The target is a protein from Dyella that contains an antitoxin Xre/MbcA/ParS-like toxin-binding domain. The site is a helical surface mixing hydrophobic, polar and acidic side chains, together with the C-terminal stretch that follows it.

Target sequence, possibly one domain of the full protein: MRFQDVGTELAQINALRDDVMERAFVSLEQRHGTLAAMLVQSLGDRQRAVRWMCRHQNAFGGRTAYELISGGEEDAVWDEIALMGDVPVAARLNSVRMAY

Starting 84-residue minibinder: SGKQEKKLKKAYKELAALAKVVAKKYKKSKSPKKRLRYAVIYGQLQRKLAFILKVLAKGEPALILRHLVKYMRILRAKVLKAIS

Structure prediction before any mutation:
Amino acid sequence: MRFQDVGTELAQINALRDDVMERAFVSLEQRHGTLAAMLVQSLGDRQRAVRWMCRHQNAFGGRTAYELISGGEEDAVWDEIALMGDVPVAARLNSVRMAY
Amino acid sequence: SGKQEKKLKKAYKELAALAKVVAKKYKKSKSPKKRLRYAVIYGQLQRKLAFILKVLAKGEPALILRHLVKYMRILRAKVLKAIS
Repeated sequence: MRFQDVGTELAQINALRDDVMERAFVSLEQRHGTLAAMLVQSLGDRQRAVRWMCRHQNAFGGRTAYELISGGEEDAVWDEIALMGDVPVAARLNSVRMAY
Repeated sequence: SGKQEKKLKKAYKELAALAKVVAKKYKKSKSPKKRLRYAVIYGQLQRKLAFILKVLAKGEPALILRHLVKYMRILRAKVLKAIS
């Protein structure tokens, strides 16, 4: 592999990864719509939810949430979404609205 | 069917009451750090309350409602600890 091609080839791999992540999340929205909607709301935007579903997580023994769902462990995914309460305050400051 | 819906409505009312408590603590607090904490919590509560109203209007299976009841109870407990 030429060093000048490394960036281009990595960009192609990343584009394929993004496409897989998006197609998987569309399937989740169709098959587990309420879970997907809850996740999007809990994380603040859809792209964070797309990435979260694909993360290898310590809470899942290194598995992704998709692996848990495919293995019949959807309850564990719901439990982890419920435990996601600690988000850095600075990251959320501008998104907070006090509705009176 | 109606049992889980009643539980979700009860959890909603309890969390809504807690949001009012958080709003009061925000208004009374003079500490910038505490005011920020209460504002973040209040926003989280309002978003979840709105989501639960949409779920109740849509009509979801009992299994989904059971998960949401559990979620609401955990969230309430976390907020109570955070504002104690």

At the outset, binder helix 3 lies against target Trp78 and Ala82, helix 2 crosses target Met38 and Gln41, and helix 1 reaches target Met98 and Tyr100. All structures and binding effects here come from computer modelling, and none has been measured. Each design makes its substitutions in the incumbent, meaning the top-ranked binder so far, and is compared with it.

### Design 1: p.Ala39Leu

Ala39, on binder helix 2, rests against target Met98. Enlarging it to leucine leaves predicted binding about the same, so the starting design remains the incumbent. Leucine reaches target Val96 as well as Met98, which suggests that extra hydrophobic contact with this end of the target is worth little.

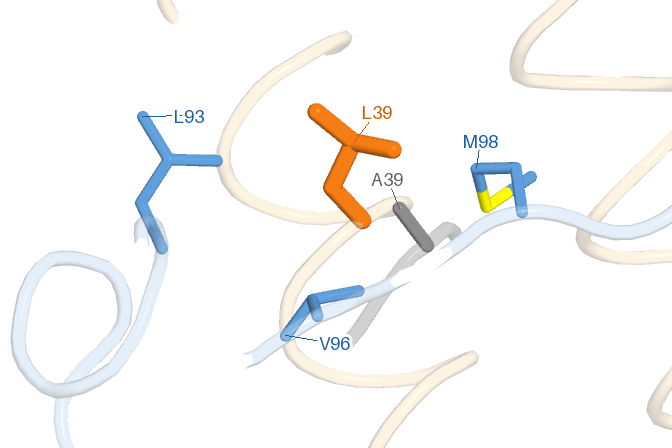
Binder p.Ala39Leu, with the old side chain in gray, the new one in orange, and target Leu93, Val96 and Met98 in blue. Dashes in these pictures mark polar contacts in a single prediction; the text goes by what most predictions agree on, which may be fewer bonds.

### Design 2: p.Leu68Val

Binder Leu68 sits on helix 3 and packs against target Trp78. Shortening it to valine gives a large predicted gain, and this design becomes the incumbent. Valine keeps the tryptophan contact, while binder Gln44 now meets target Asp86. A shorter side chain may let the helices settle better onto the target, although the contacts alone do not explain so large an effect.

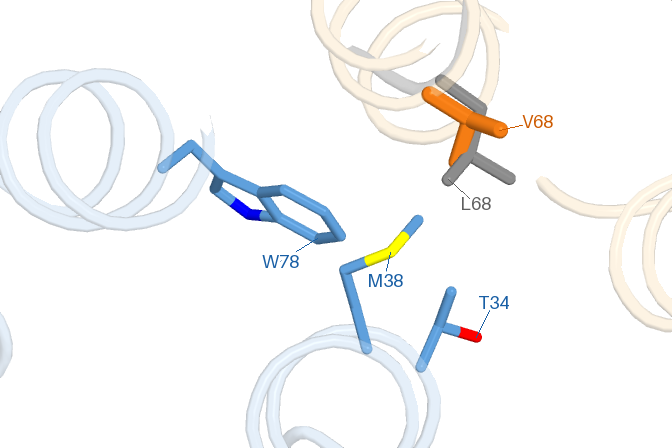
Binder p.Leu68Val beside target Thr34, Met38 and Trp78.

### Design 3: p.Val40Ala and p.Met72Ile

Val40 on binder helix 2 contacts target Val96, and Met72 on helix 3 only grazes target Met38. The pair underperforms in silico and is dropped.

Binder Ala40 lies against target Pro88 and Leu93, while Ile72 has no consistent partner. Helix 2 picks up other contacts along the target loop, but binder Ile74 and Lys78 both lose target Ala82. That trade may be the cost, and it cannot be assigned to either substitution alone.

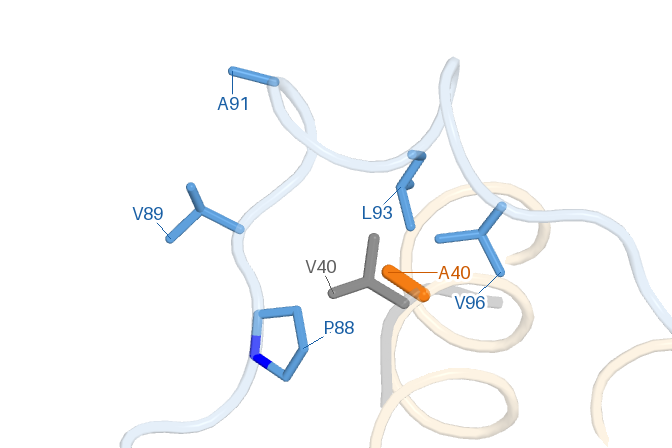
Binder p.Val40Ala with target Pro88, Val89, Ala91, Leu93 and Val96.

### Design 4: p.Arg47Tyr and p.Val68Arg

In the incumbent, Arg47 on helix 2 just brushes target Gln41, and Val68 leans on target Trp78. Together the substitutions are computed to be strongly unfavorable, and neither is kept. The binder can no longer be placed reliably, so there are no new contacts to read. A long, charged arginine plausibly fits badly where valine does better than leucine, but the tyrosine may contribute too.

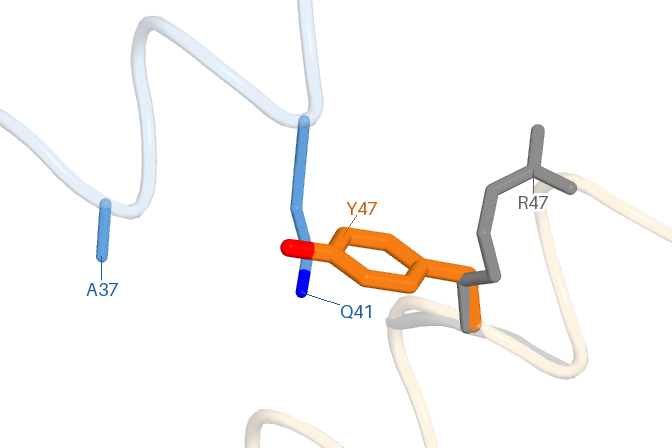
Binder p.Arg47Tyr laid onto the earlier design's pose, with target Ala37 and Gln41.

### Design 5: p.His67Val

His67 on binder helix 3 hydrogen-bonds to target Asp75 and packs against both Asp75 and Trp78. Valine is predicted to weaken binding greatly, so histidine stays. No trustworthy arrangement of the complex emerges. A likely reason is that a short, branched side chain cannot replace the reach and flat face of a ring.

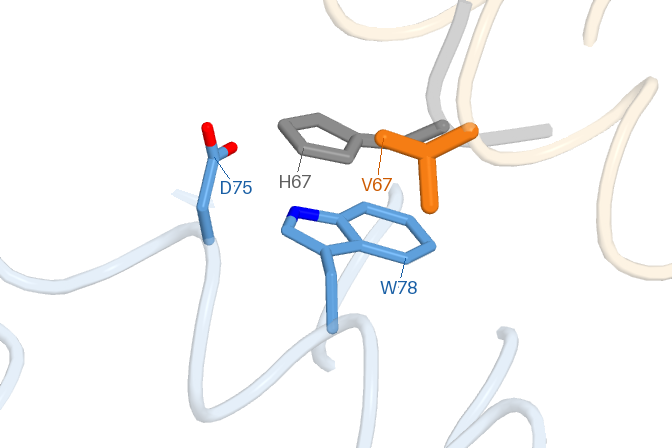
Binder p.His67Val next to target Asp75 and Trp78.

### Design 6: p.Phe51Asn

From helix 2, binder Phe51 covers target Thr34, Ala37, Met38 and Gln41. Asparagine brings a large predicted loss, and the incumbent stands. Here too the binder's position becomes uncertain. A small polar amide probably cannot shield this patch from water as a broad hydrophobic ring does.

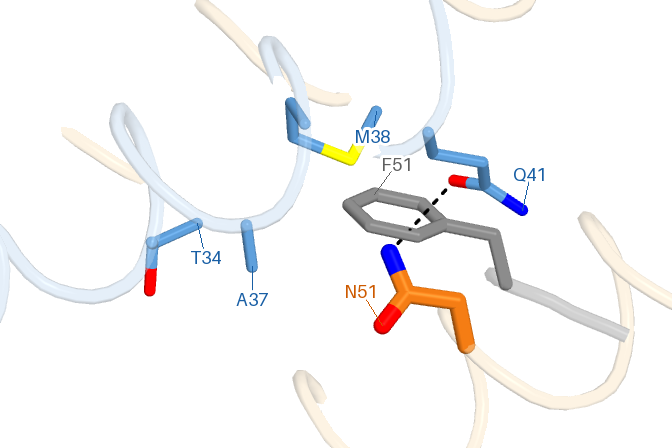
Binder p.Phe51Asn with target Thr34, Ala37, Met38 and Gln41.

### Design 7: p.Ala39Lys

Binder Ala39, still touching target Met98, becomes a lysine. The computed result is roughly neutral, and alanine is retained. Lysine finds no lasting partner, and binder Phe51 slips off target Thr34. With alanine, leucine and lysine all ranking alike, position 39 appears to matter little.

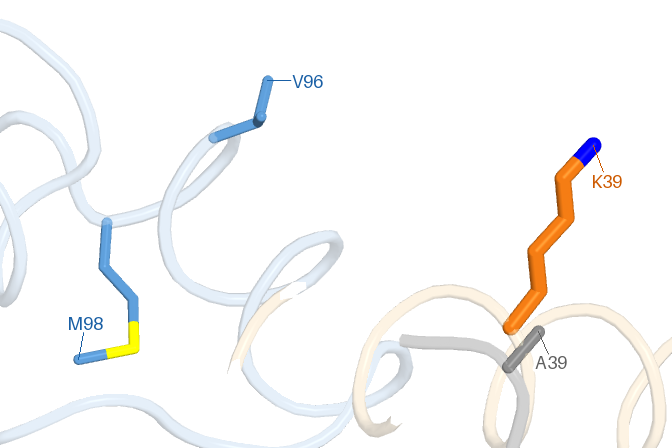
Binder p.Ala39Lys near target Val96 and Met98.

### Design 8: p.Tyr26Leu and p.Leu63Arg

Tyr26 on binder helix 1 lies against target Met98 and Tyr100, while Leu63 on helix 3 makes only glancing contact with target Asp75. This design outperforms the incumbent in silico, and both substitutions carry forward.

Binder Arg63 forms a salt bridge with target Glu74. Leu26 has no persistent contact, and binder Ala39 and Tyr42 also release target Met98. Among other shifts, binder Ile64 gains target Trp78 and binder Val68 gains target Met38. The benefit could come from placing positive charge by an acidic patch, or from letting go of the target's tail in favor of its helices. This pair cannot separate the two.

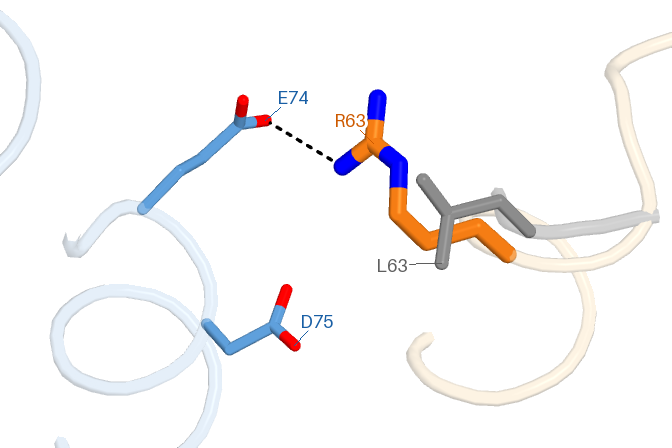
Binder p.Leu63Arg beside target Glu74 and Asp75.

### Design 9: p.His67Phe and p.Val79Phe

Both positions are on binder helix 3, where His67 engages target Asp75 and Trp78 and Val79 has no regular target contact. Predicted binding is essentially unchanged, and the pair is not adopted.

Phe67 packs against the same two residues without the hydrogen bond, and Phe79 stays off the target. Nearby, binder Val68 loses its contacts, while binder Tyr71 gains a hydrogen bond to the backbone of target Ser42. Set beside p.His67Val, this suggests that the ring matters more than the hydrogen bond, provided Phe79 is not masking a loss.

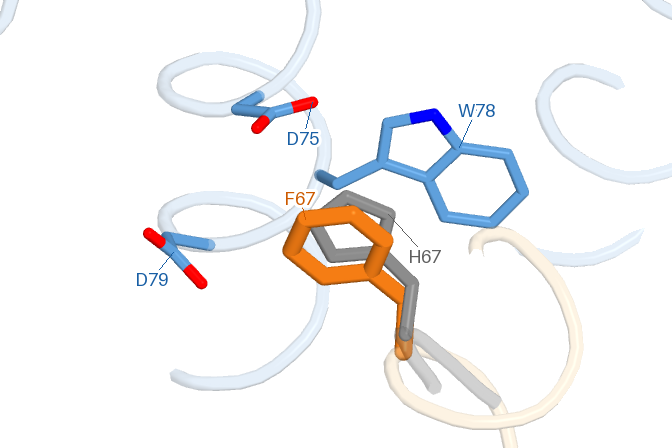
Binder p.His67Phe with target Asp75, Trp78 and Asp79.

### Design 10: p.Val68Thr

Binder Val68 now touches target Met38 and Trp78, and threonine swaps one of its methyl groups for a hydroxyl. The two designs come out about level in silico, so valine stays. Threonine makes no stable contact itself, but others appear, including a hydrogen bond from binder Tyr71 to target Asp86. Compactness therefore seems more important at position 68 than hydrophobic contact.

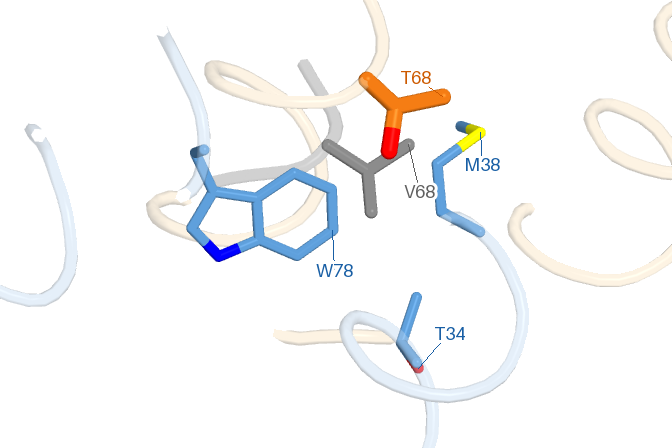
Binder p.Val68Thr near target Thr34, Met38 and Trp78.

### Design 11: p.Tyr71Glu

Tyr71 on binder helix 3 nestles among target Met38, Ser42, Ile81, Ala82 and Gly85, and hydrogen-bonds to Ser42. Glutamate is computed to be unfavorable and is discarded. It still reaches target Met38, Ile81 and Ala82, with a hydrogen bond to the Ala82 backbone, but loses Ser42 and Gly85. It probably fills the space less well, and a carboxylate is costly to strip of water among nonpolar neighbors.

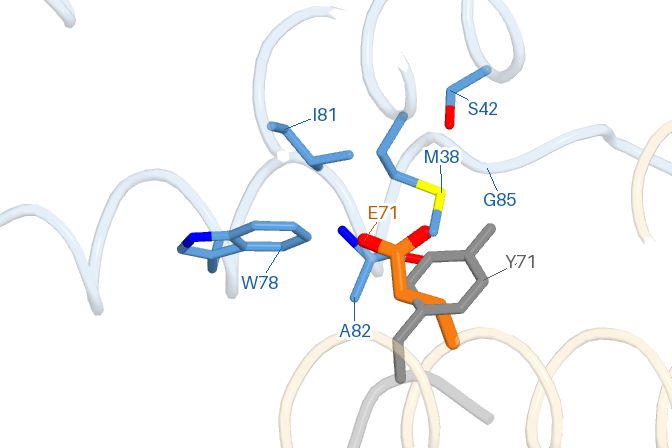
Binder p.Tyr71Glu among target Met38, Ser42, Trp78, Ile81, Ala82 and Gly85.

### Design 12: p.Arg63Tyr

Tyrosine replaces binder Arg63, the salt-bridge partner of target Glu74. There is no clear predicted gain or loss, and arginine remains. The tyrosine only skims Glu74, and binder Val68 loses target Trp78. The salt bridge thus looks dispensable. The gain in design 8 may owe more to p.Tyr26Leu, or to something arginine and tyrosine both offer over leucine.

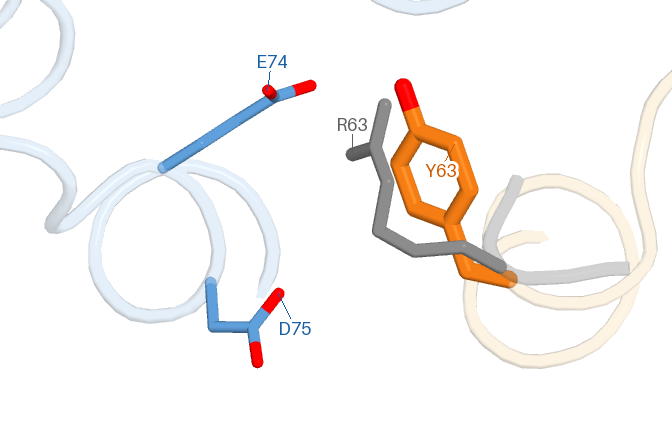
Binder p.Arg63Tyr with target Glu74 and Asp75.

### Design 13: p.Leu75Phe

Leu75 on binder helix 3 scarcely reaches Asp86 in the target loop. Phenylalanine is predicted to strengthen binding, making this the new incumbent.

The ring packs against target Asp86 and Val87. Binder Arg47 gains a salt bridge to Asp86 and binder Tyr71 a hydrogen bond to target Gln41, although binder Val68 parts from target Trp78. The larger side chain likely bridges a gap to the loop and may hold Asp86 where a basic residue can pair with it.

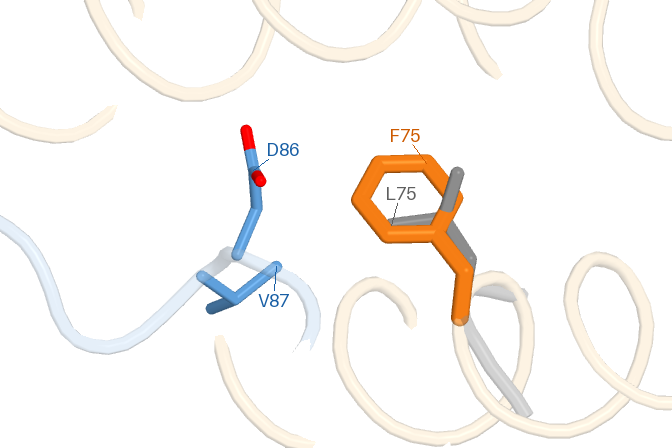
Binder p.Leu75Phe beside target Asp86 and Val87.

### Design 14: p.Val40Leu

In the incumbent, Val40 rests on target Val89. Leucine makes little computed difference and is not carried forward. Its contact moves to target Leu93, and binder Arg47 adds a hydrogen bond to the backbone of target Gln41. One hydrophobic contact on this loop appears to serve about as well as another.

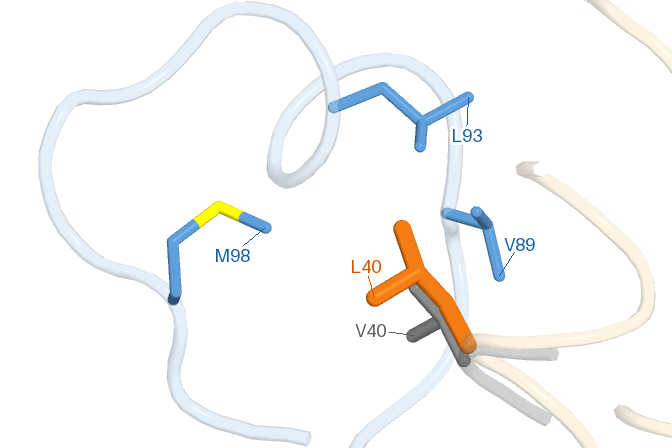
Binder p.Val40Leu with target Val89, Leu93 and Met98.

### Design 15: p.His67Tyr

Binder His67 still packs against target Asp75 and Trp78 and hydrogen-bonds to the aspartate. Changing it to tyrosine produces a predicted loss, so histidine is kept. Tyrosine makes the same set of contacts, which leaves the result unexplained by them. Since phenylalanine appears tolerated, the extra length of the hydroxyl is one possible cause.

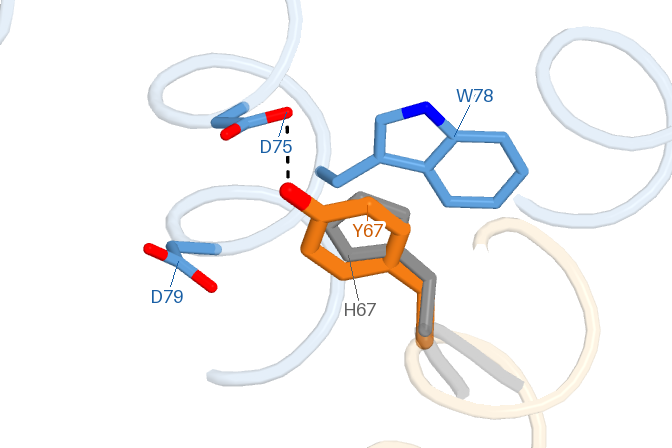
Binder p.His67Tyr next to target Asp75, Trp78 and Asp79.

### Design 16: p.Phe51Lys

Binder Phe51 lies over target Ala37, Met38 and Gln41. The lysine variant underperforms in silico, leaving the incumbent in place. Lysine keeps Met38 and Gln41 but misses Ala37. Binder Val68 shifts from target Met38 to Trp78, and binder Tyr71 loses its hydrogen bond to target Gln41. Lysine's methylene chain may partly stand in for the ring, as the shorter asparagine could not.

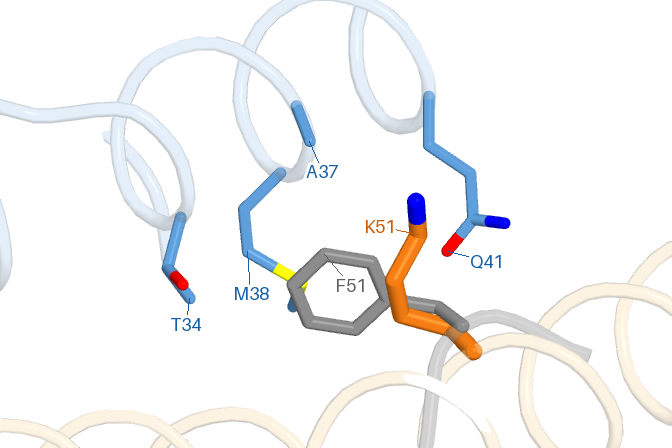
Binder p.Phe51Lys with target Thr34, Ala37, Met38 and Gln41.

### The final design and what the target favors

The best overall is design 13, which carries p.Tyr26Leu, p.Leu63Arg, p.Leu68Val and p.Leu75Phe. It far outperforms the starting binder in silico, and its interface is predicted with confidence.

Final sequence: SGKQEKKLKKAYKELAALAKVVAKKLKKSKSPKKRLRYAVIYGQLQRKLAFILKVLAKGEPARILRHVVKYMRIFRAKVLKAIS

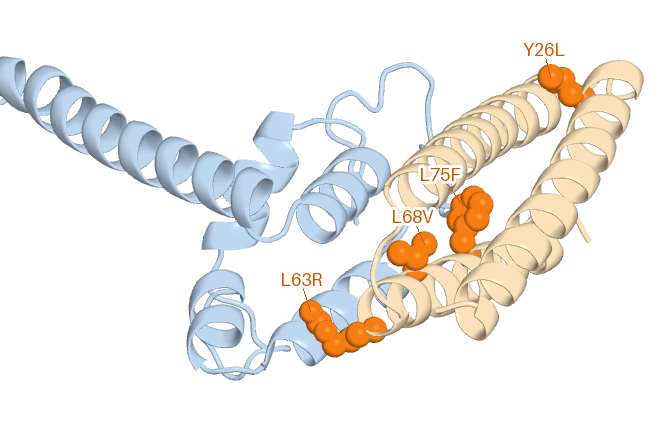
The whole final complex, with the target in pale blue, the binder in pale orange and the side chains that differ from the start as orange spheres.

The predictions favor an interface built on four rings from binder helices 2 and 3. Phe51 covers target Ala37, Met38 and Gln41, and Tyr71 fills the space by target Met38, Ile81 and Ala82 while hydrogen-bonding to Gln41 and Ser42. Phe75 reaches target Asp86 and Val87. Against target Asp75 and Trp78, binder position 67 suits histidine and probably phenylalanine. Its neighbor at 68 does best when compact, as valine or threonine.

Around this core, basic binder residues meet the target's acids in the model: Arg47 and Lys48 pair with Asp86, Lys70 with Asp79, and Arg63 with Glu74, though that last pairing seems optional. Binder position 39 is permissive, position 40 accepts valine or leucine, and contact with target Met98 and Tyr100 appears unnecessary.

The predictions disfavor asparagine or lysine at binder position 51, valine or tyrosine at 67, leucine at 68 and glutamate at 71. They also count against p.Val40Ala with p.Met72Ile and p.Arg47Tyr with p.Val68Arg, each of which is evaluated only as a pair.